# Reading an antibody interface on ribonuclease P protein

The target was the protein component of ribonuclease P from Anaerococcus: MEKRISLRKDLDFQRVYKKNKAFYNRDFTVLIKNNGLNHPRFGITISKKIGKANQRNSLKRKLREILRLNYASINGVDIVIIPKKHTTDFTYDKLKKSLGHVLSKAFKKNIVYYDK

The starting binder was an antibody Fv with a heavy chain (HC) and a light chain (LC): VH: EVQLVQSGAEVKKPGSSVKVSCKASGGTFSDDTISWVRQAPGQGLEWMGAIIPLFGVTNYAQKFQGRVTITADESTSTAYMELSSLRSEDTAVYYCARSDESPEELQYWGQGTLVTVSS VL: NFMLTQPHSVSESPGKTVTISCTRSSGSIGEADVQWYQQRPGSAPTTVIYENTIRKSGVPDRFSGSIDSSSNSASLTISGLKTEDEADYYCQSFDYDVNAVVFGGGTKLTVL

The predicted pose of the binder on its target:
Amino acid sequence: MEKRISLRKDLDFQRVYKKNKAFYNRDFTVLIKNNGLNHPRFGITISKKIGKANQRNSLKRKLREILRLNYASINGVDIVIIPKKHTTDFTYDKLKKSLGHVLSKAFKKNIVYYDK
Amino acid sequence: EVQLVQSGAEVKKPGSSVKVSCKASGGTFSDDTISWVRQAPGQGLEWMGAIIPLFGVTNYAQKFQGRVTITADESTSTAYMELSSLRSEDTAVYYCARSDESPEELQYWGQGTLVTVSS
Amino acid sequence: NFMLTQPHSVSESPGKTVTISCTRSSGSIGEADVQWYQQRPGSAPTTVIYENTIRKSGVPDRFSGSIDSSSNSASLTISGLKTEDEADYYCQSFDYDVNAVVFGGGTKLTVL
Repeated sequence: MEKRISLRKDLDFQRVYKKNKAFYNRDFTVLIKNNGLNHPRFGITISKKIGKANQRNSLKRKLREILRLNYASINGVDIVIIPKKHTTDFTYDKLKKSLGHVLSKAFKKNIVYYDK
Repeated sequence: EVQLVQSGAEVKKPGSSVKVSCKASGGTFSDDTISWVRQAPGQGLEWMGAIIPLFGVTNYAQKFQGRVTITADESTSTAYMELSSLRSEDTAVYYCARSDESPEELQYWGQGTLVTVSS
Repeated sequence: NFMLTQPHSVSESPGKTVTISCTRSSGSIGEADVQWYQQRPGSAPTTVIYENTIRKSGVPDRFSGSIDSSSNSASLTISGLKTEDEADYYCQSFDYDVNAVVFGGGTKLTVL
């Protein structure tokens, strides 16, 4: 996932945590905040409680790929993705479908659009 | 072992505010969700809202939006619920409850705090 | 925005079986997990069933939970009823459209 569309600094994560809107489905918590940029920034927070390091890294890699391929062209929002522990067993396609579902809910409640 | 210990009973006047505390021990406080649920005498359970302390994320039931504030202090492993503009129908036992990650399940319950609102 | 409807009360004799229903008013019961809580007078609720069917540790195997998508409902079944099972029982689910916990109205179980 490109550095430009990634939340990388702890301060940027903390800004989202302090003031956001939260959306849930069975598999994910999604925090969303307008960022004032012309592009999105994505962060992924995975609790150490939800699996072994290799499982967490595999999950993170799949989620990054989904975000890069499908959501890189949306407008200026910061989004933090927080998977629940049972998602460590999900296939890429199951993750993509479920993440798409919760992101769709988050986008309806915020001014989010694809910028071509 | 996970335990939740709440502050003691309170008697309040209409129009005032109450702040109930919920101290967690055992497990990790910041990784869990703390919910607040109330029960009026002889009535059912009513969810008020929740906080995930690690992320600072709050959710409030629409009925309580604008009157309830839920906060957490990670240094003391304590969650707080403050309810303002109290009315007689706010007389209830207020429970805190703890769950894994998000507010979908209420796994462990505090002992409850009776708040009586009377003139 | 959905509601969970439970019978107000149920009663049955010791040794018999009772089933407490929990019907979801809109959307599918399968959209979120259903929990069941037991509350004895003067006490905080305690979890009996979570994730639709899983018994909490220490809960006797005579307690079981189920989901019926055709009636859009969840059920708590208690076999071999004992007098100590006399309590209020609440079902609970989650409304992902408004990000809120939803409780059923509660069912008073009397063991006669």

The site was rich in positive charge. Target strands presented Tyr24, Leu31, Thr45 and Ile82, while nearby loops and helices supplied Tyr17, Arg26, Lys49, Lys84, Lys85 and Lys105. Antibody residues carry HC or LC here, and unprefixed residues belong to the target. Numbering runs sequentially along each chain, without an antibody scheme.

All structures were modelled, and effects on binding were predicted from those models rather than measured. Each mutant was built on and compared with the reference, the best design up to that point.

## The HC CDR2 tip and its neighbors

The first mutant was HC F55I + LC A32S. HC Phe55 lay against Tyr17, Thr45 and Ile82, while LC Ala32 only grazed Arg26. The pair was predicted to weaken binding. No reliable pose emerged, but a branched isoleucine may have covered that patch less well than a flat ring.

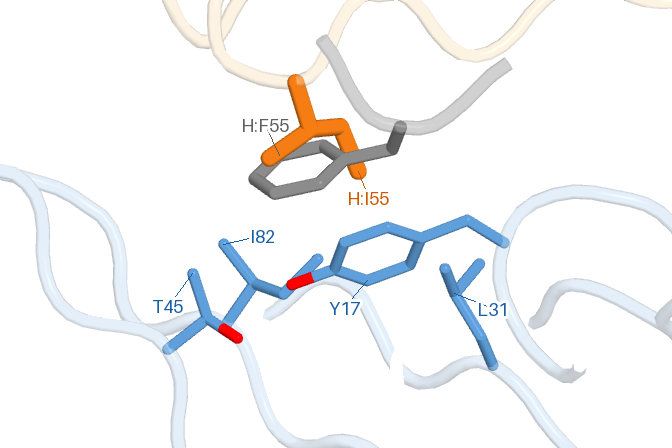
HC F55I near target Tyr17, Leu31, Thr45 and Ile82, with the old side chain gray, the new one orange and target residues blue. Dashes in these pictures mark polar contacts in a single prediction; the text follows the consensus of the predictions, so the two can differ.

Next came HC D31E + HC F55W + LC F94I. Besides the same ring, this changed HC Asp31, salt-bridged to Lys49, and LC Phe94, which had no steady target contact. It ranked lower, and its placement was uncertain. Tryptophan may have been too bulky, though either companion substitution could have contributed.

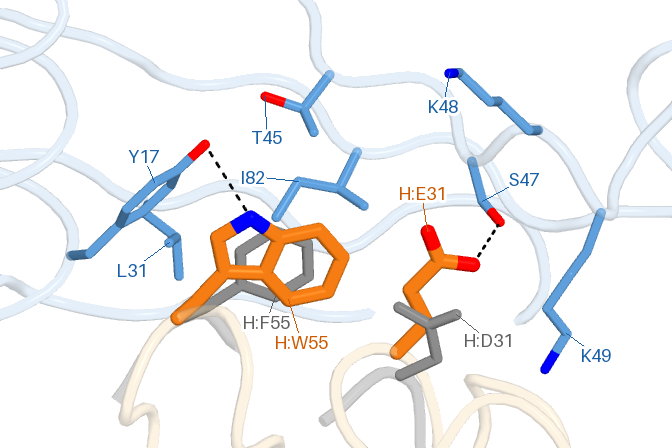
HC F55W and HC D31E with target Tyr17, Leu31, Lys49 and Ile82.

HC S102W + LC D97A altered two marginal contacts, the serine's with Lys84 and the aspartate's with Lys105. Predicted affinity was lower. Without a dependable structure, crowding by tryptophan and the loss of an acid near a basic surface remained guesses.

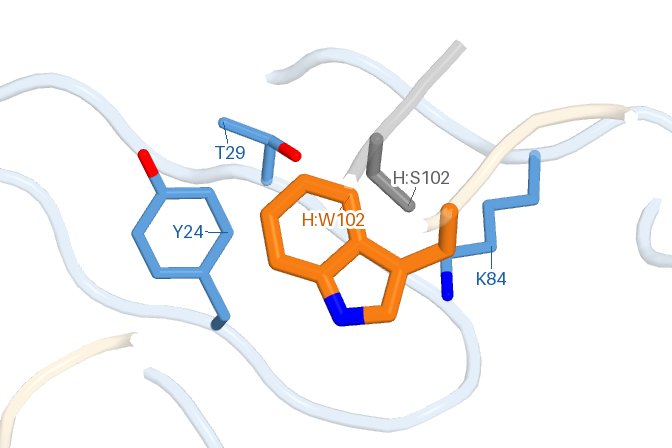
HC S102W beside target Tyr24, Thr29 and Lys84.

HC D31E + HC F55Y returned to the Lys49 salt bridge and the ring on Tyr17, Thr45 and Ile82. This mutant ranked higher and became the reference. HC Glu31 hydrogen-bonded to Ser47 in place of the bridge, and HC Tyr55 rested against Tyr17, Leu31 and Ile82. Tyrosine plausibly suited this partly polar patch by keeping the ring and adding a hydroxyl, although neither substitution was tested alone.

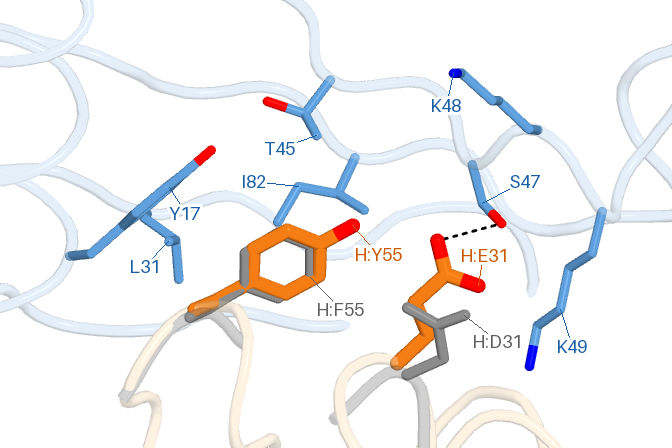
HC F55Y and HC D31E among target Tyr17, Leu31, Ser47, Lys49 and Ile82.

## Around the lysines and the Tyr24 strand

In HC T28I + HC L54R + HC E101W, the outgoing threonine had hydrogen-bonded to Lys49, the leucine had brushed Tyr17, and the glutamate had lain against Lys84 and Lys85. The combination was predicted to strengthen binding, and all three were carried forward. HC Ile28 leaned on Lys49, HC Trp101 covered Lys49, Ile50 and Lys85, and HC Arg54 stayed peripheral. LC Glu51 also gained a salt bridge to Lys85. Lysines have long hydrocarbon stems, which may explain why nonpolar side chains suited such a charged region.

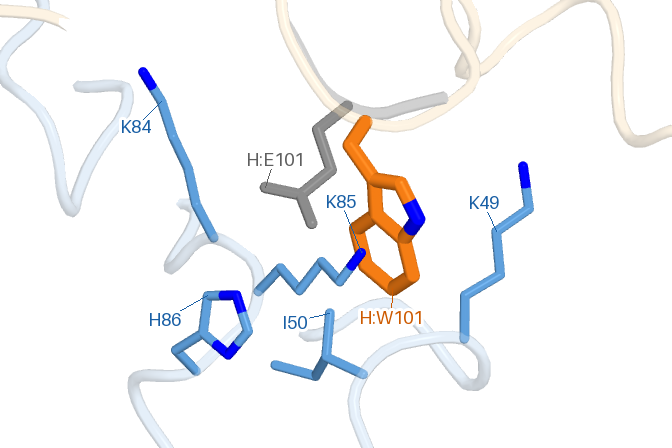
HC E101W with target Lys49, Ile50, Lys84 and Lys85.

LC A32P + LC N99S replaced the alanine at the edge of Arg26 and an asparagine resting on Tyr24. It ranked much lower. LC Ser99 kept the Tyr24 contact and hydrogen-bonded to the Ala22 backbone, but the pose shifted, and HC Tyr55 lost Leu31 and a backbone hydrogen bond to Asn20. Proline may have distorted LC CDR1, outweighing any local gain.

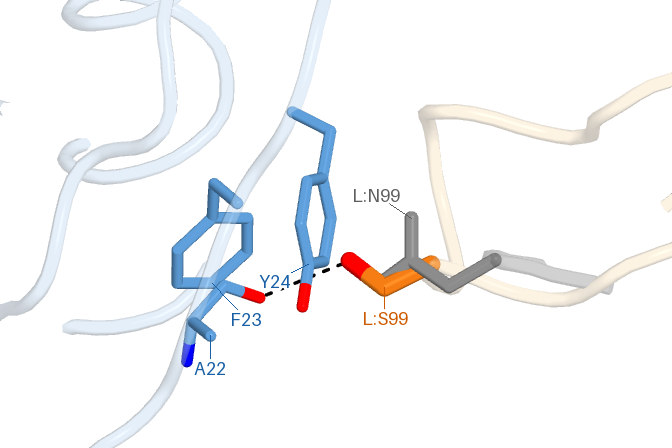
LC N99S alongside target Ala22, Phe23 and Tyr24.

HC D32N + HC R54P + HC Y55T changed an aspartate paired with Lys49, the arginine skimming Tyr17, and the tyrosine on Tyr17, Leu31 and Ile82. Predicted affinity fell sharply, and the model could not settle on a pose. Losing both a charge and a ring while constraining the loop offered several possible causes.

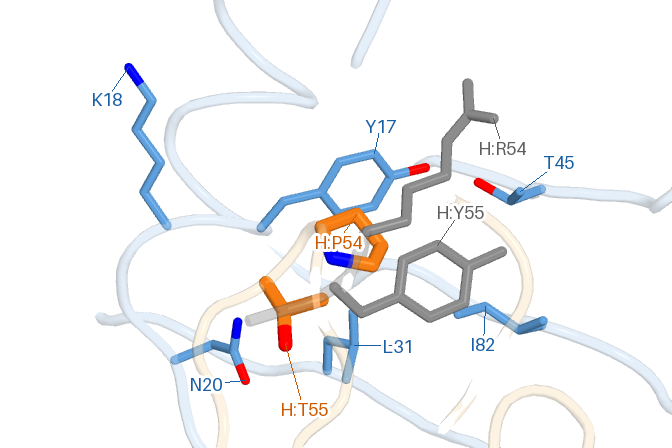
HC Y55T and HC R54P near target Tyr17, Asn20, Leu31 and Ile82.

HC Y55L + LC E51F + LC N99D involved that tyrosine again, the glutamate bridging to Lys85, and the asparagine on Tyr24. This set was predicted to weaken binding greatly. Its contacts could not be assigned reliably, but removal of the HC ring and the Lys85 bridge were plausible costs.

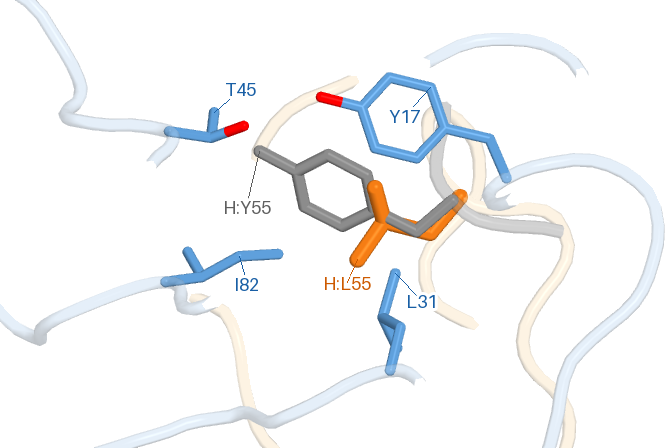
HC Y55L with target Tyr17, Leu31, Thr45 and Ile82.

HC R54G + LC Y96F exchanged the arginine near Tyr17 and a tyrosine spanning Tyr24, Asn25 and Arg26. The mutant ranked lower. LC Phe96 preserved those contacts and a backbone hydrogen bond to Lys105. Elsewhere, the Lys85 salt bridge disappeared and HC Tyr55 traded Leu31 for Thr45, so the penalty may have been indirect, perhaps through a more flexible HC CDR2.

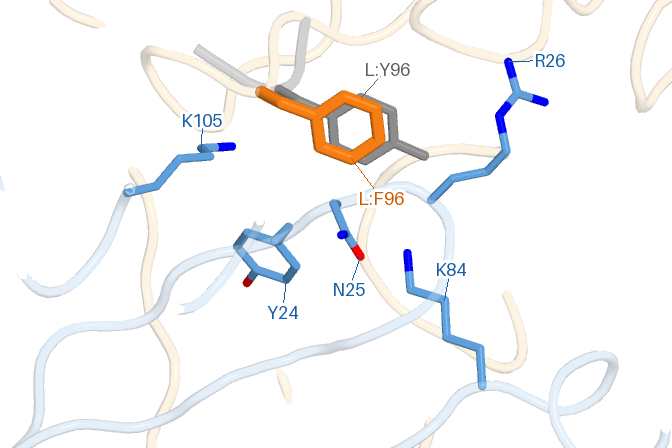
LC Y96F beside target Tyr24, Asn25, Arg26 and Lys105.

HC T33V + HC T58A + LC N99D replaced two threonines lacking steady target contacts, along with the asparagine on Tyr24. Predicted affinity was much higher, making this the new reference. LC Asp99 formed a salt bridge with Lys105, hydrogen-bonded to the Tyr24 backbone, and nestled against Phe23 and Tyr24. HC Tyr55 gained Phe13 and a hydrogen bond to Thr45 while giving up Ile82 and Asn20, and HC Asp32 lost its Lys49 bridge.

The new charge pair was an attractive explanation. However, LC N99D had already appeared in a poorly ranked combination, and the threonine substitutions may have helped reposition the loops.

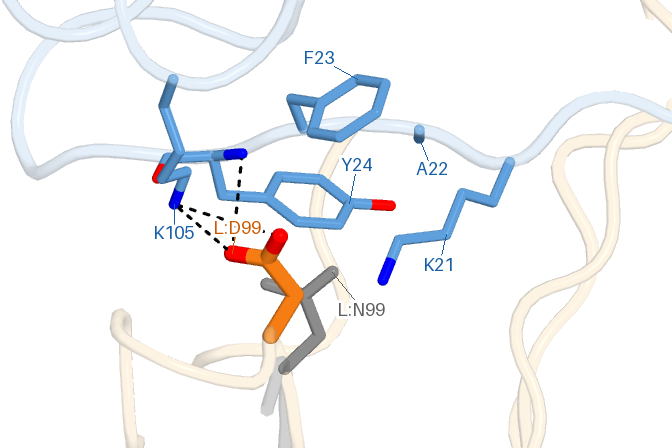
LC N99D among target Ala22, Phe23, Tyr24 and Lys105.

## HC CDR3 and the Leu31 patch

HC S99G + HC E104A + HC Q107G changed three CDR3 residues, of which only the glutamate had a steady partner, through its salt bridge with Lys84. The result ranked far below the reference. None of the replacements engaged the target steadily. The missing bridge probably mattered, and two glycines may also have loosened the loop.

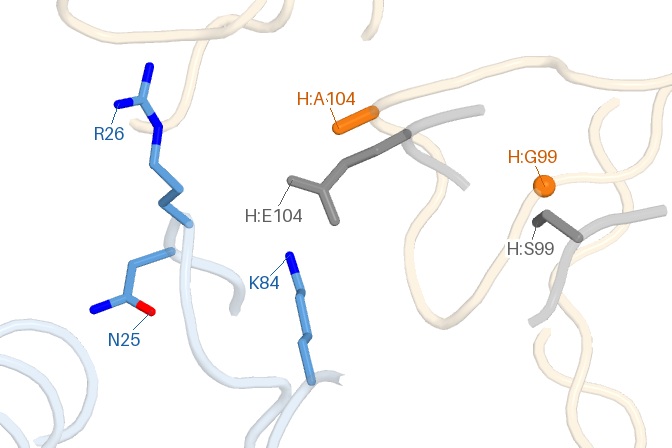
HC E104A and HC S99G with target Asn25, Arg26 and Lys84.

HC I52F + HC Y55F + HC E104S followed. The isoleucine had lightly contacted Ala22, Tyr24, Thr29 and Leu31, the tyrosine had engaged Phe13, Tyr17, Leu31 and Thr45, and the glutamate had paired with Lys84. Binding was predicted to weaken. HC Phe52 sat more closely against Tyr24, Thr29 and Leu31, while HC Phe55 met Leu31 and Val80. That packing apparently did not repay the lost Thr45 hydrogen bond and Lys84 bridge.

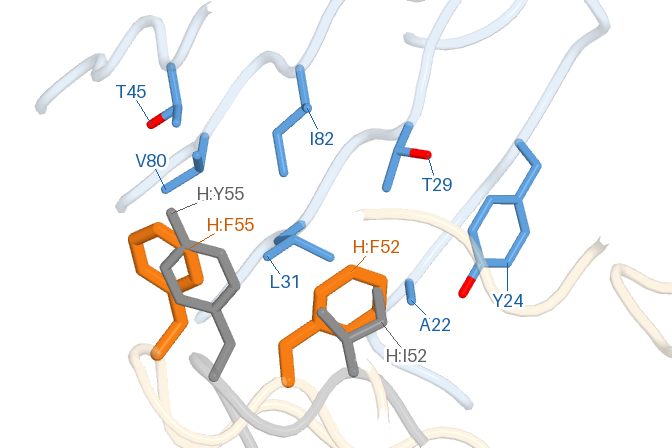
HC Y55F and HC I52F near target Tyr24, Thr29, Leu31, Thr45 and Val80.

HC Y55I + LC A32E + LC F94I replaced the same tyrosine, the alanine bordering Arg26, and a phenylalanine that by now rested on Tyr24. Predicted affinity was far lower, with no trustworthy pose. Any attraction between the new glutamate and Arg26 may have been small beside the loss of two contacting rings.

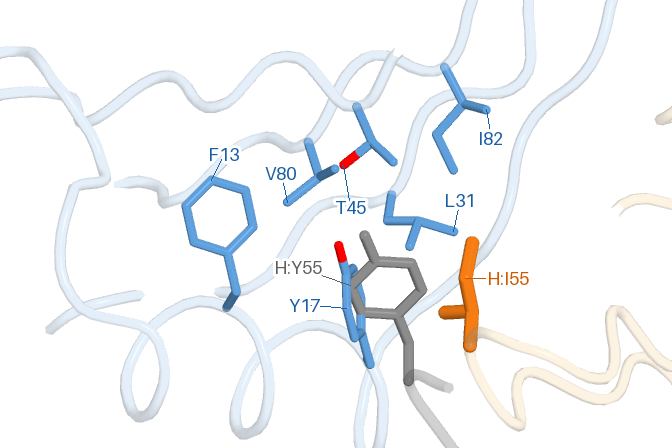
HC Y55I with target Phe13, Tyr17, Leu31 and Thr45.

## Arg26 and the flanks of HC CDR2

In HC G56N + LC D33P + LC D99E, the glycine had sat at the fringe of Tyr17 and Lys18, while the aspartates had bridged to Arg26 and Lys105, respectively. The mutant ranked much lower. HC Asn56 gained a hydrogen bond to the Lys18 backbone, but the pose moved and both bridges vanished. LC Glu99 retained only its packing against Tyr24, suggesting that the contact depended on geometry as well as charge.

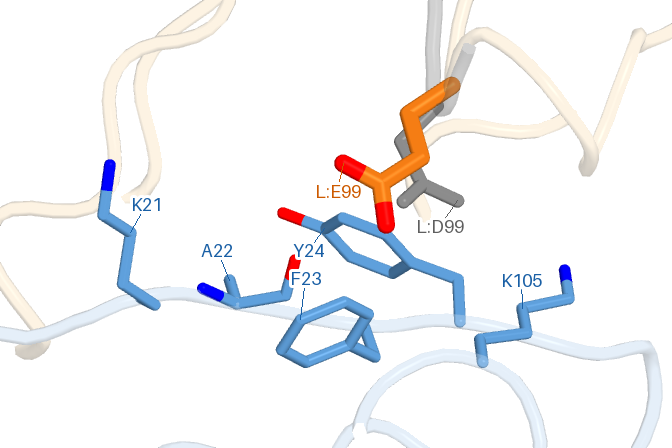
LC D99E beside target Phe23, Tyr24 and Lys105.

HC N59R + LC D33E changed an asparagine that lay against Lys21 and Ala22 and hydrogen-bonded to the latter's backbone, plus the aspartate paired with Arg26. Together they were predicted to weaken binding substantially. The complex could not be placed with confidence. A long, positive arginine near Lys21 was one plausible problem, and the extra reach of glutamate another.

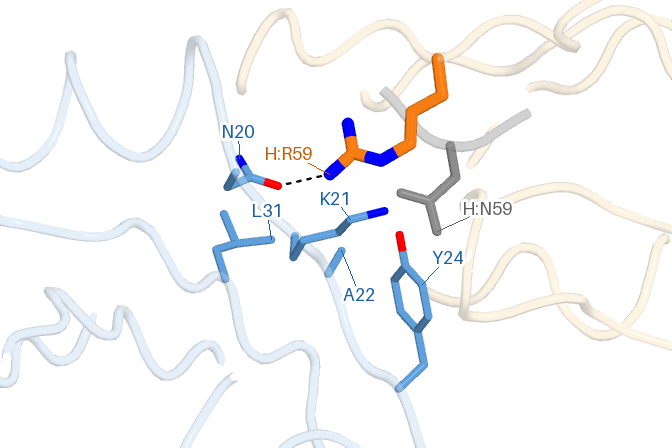
HC N59R near target Asn20, Lys21, Ala22 and Tyr24.

HC I52V + HC Y55A + HC A58K altered the isoleucine near Tyr24 and Leu31, the tyrosine bonded to Thr45, and an alanine just reaching Asn20 and Lys21. Predicted affinity dropped steeply. The new contacts were uncertain, but alanine likely left the ring's patch uncovered, and lysine added positive charge near Lys21.

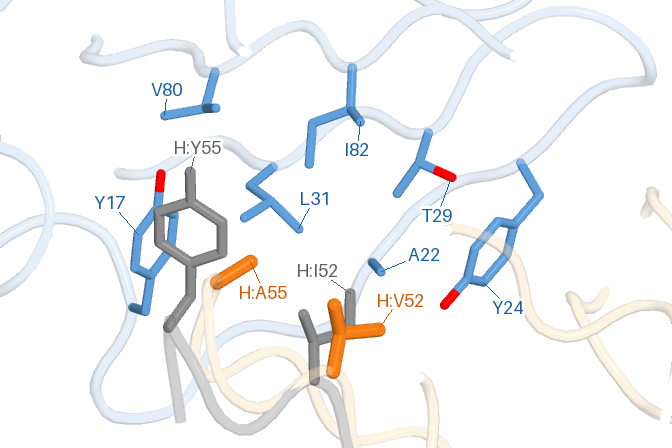
HC Y55A and HC I52V, with the mutant laid onto the reference's pose, near target Tyr17, Tyr24 and Leu31.

HC I52V + HC E104A + LC E31D involved that loosely contacting isoleucine, the HC glutamate paired with Lys84, and an LC glutamate with a backbone hydrogen bond to Arg26. It ranked far lower. The salt bridge and hydrogen bond were both lost, and HC Val52 only skimmed Tyr24. Every mutant lacking HC Glu104 had ranked lower, which supported a role for its bridge without isolating it.

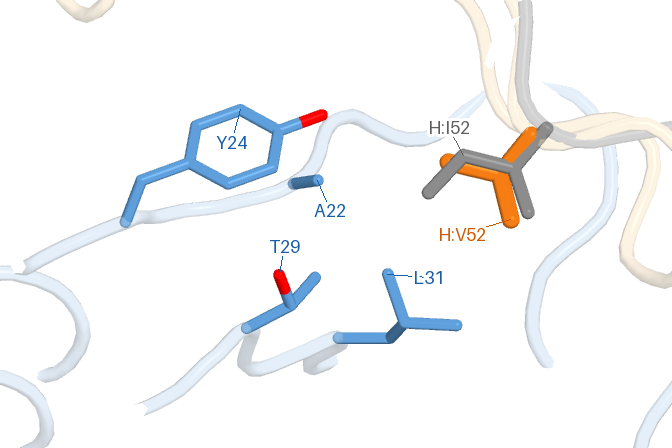
HC I52V with target Ala22, Tyr24, Thr29 and Leu31.

## The whole interface

The best design overall carried HC T28I + HC D31E + HC T33V + HC L54R + HC F55Y + HC T58A + HC E101W + LC N99D. It ranked far higher than the start, and its interface was modelled with confidence.

Its sequences were: VH: EVQLVQSGAEVKKPGSSVKVSCKASGGIFSEDVISWVRQAPGQGLEWMGAIIPRYGVANYAQKFQGRVTITADESTSTAYMELSSLRSEDTAVYYCARSDWSPEELQYWGQGTLVTVSS VL: NFMLTQPHSVSESPGKTVTISCTRSSGSIGEADVQWYQQRPGSAPTTVIYENTIRKSGVPDRFSGSIDSSSNSASLTISGLKTEDEADYYCQSFDYDVDAVVFGGGTKLTVL

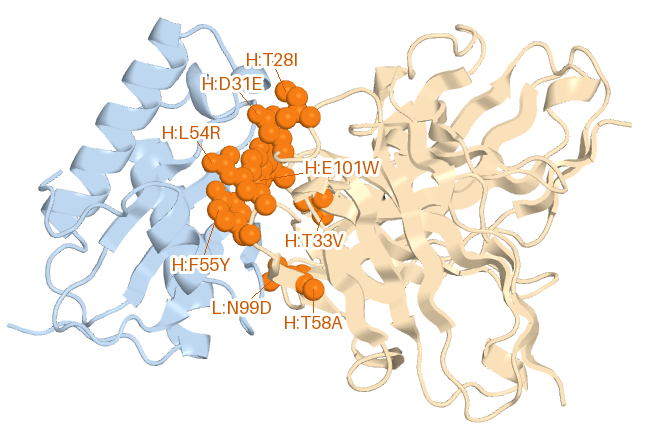
The final complex, with the target pale blue, the binder pale orange and side chains that differ from the start as orange spheres.

The predictions favored aromatic packing supported by well-placed acids. At HC 55 they favored tyrosine, whose ring met Phe13, Tyr17 and Leu31 and which hydrogen-bonded to Thr45. Nearby, nonpolar HC Val57 extended the packing and neutral HC Asn59 bonded to the Ala22 backbone. Bulky HC Trp101 finished against Thr45 and Ile82, away from its initial lysine partners. Target Tyr24 was surrounded by HC Ser102, HC Pro103, LC Phe94, LC Tyr96 and LC Asp99.

The favored design also matched the basic residues with carboxylates: LC Asp33 for Arg26, LC Asp99 for Lys105, LC Glu51 for Lys85, HC Glu104 for Lys84 and HC Asp100 for Lys49.

Because substitutions always came in groups, the preferences at single positions remained inferences. Within that limit, the predictions argued against small or aliphatic residues at HC 55, removing the acid at HC 104, lengthening the aspartates at LC 33 and LC 99, adding positive charge beside Lys21, and introducing prolines into the contacting loops.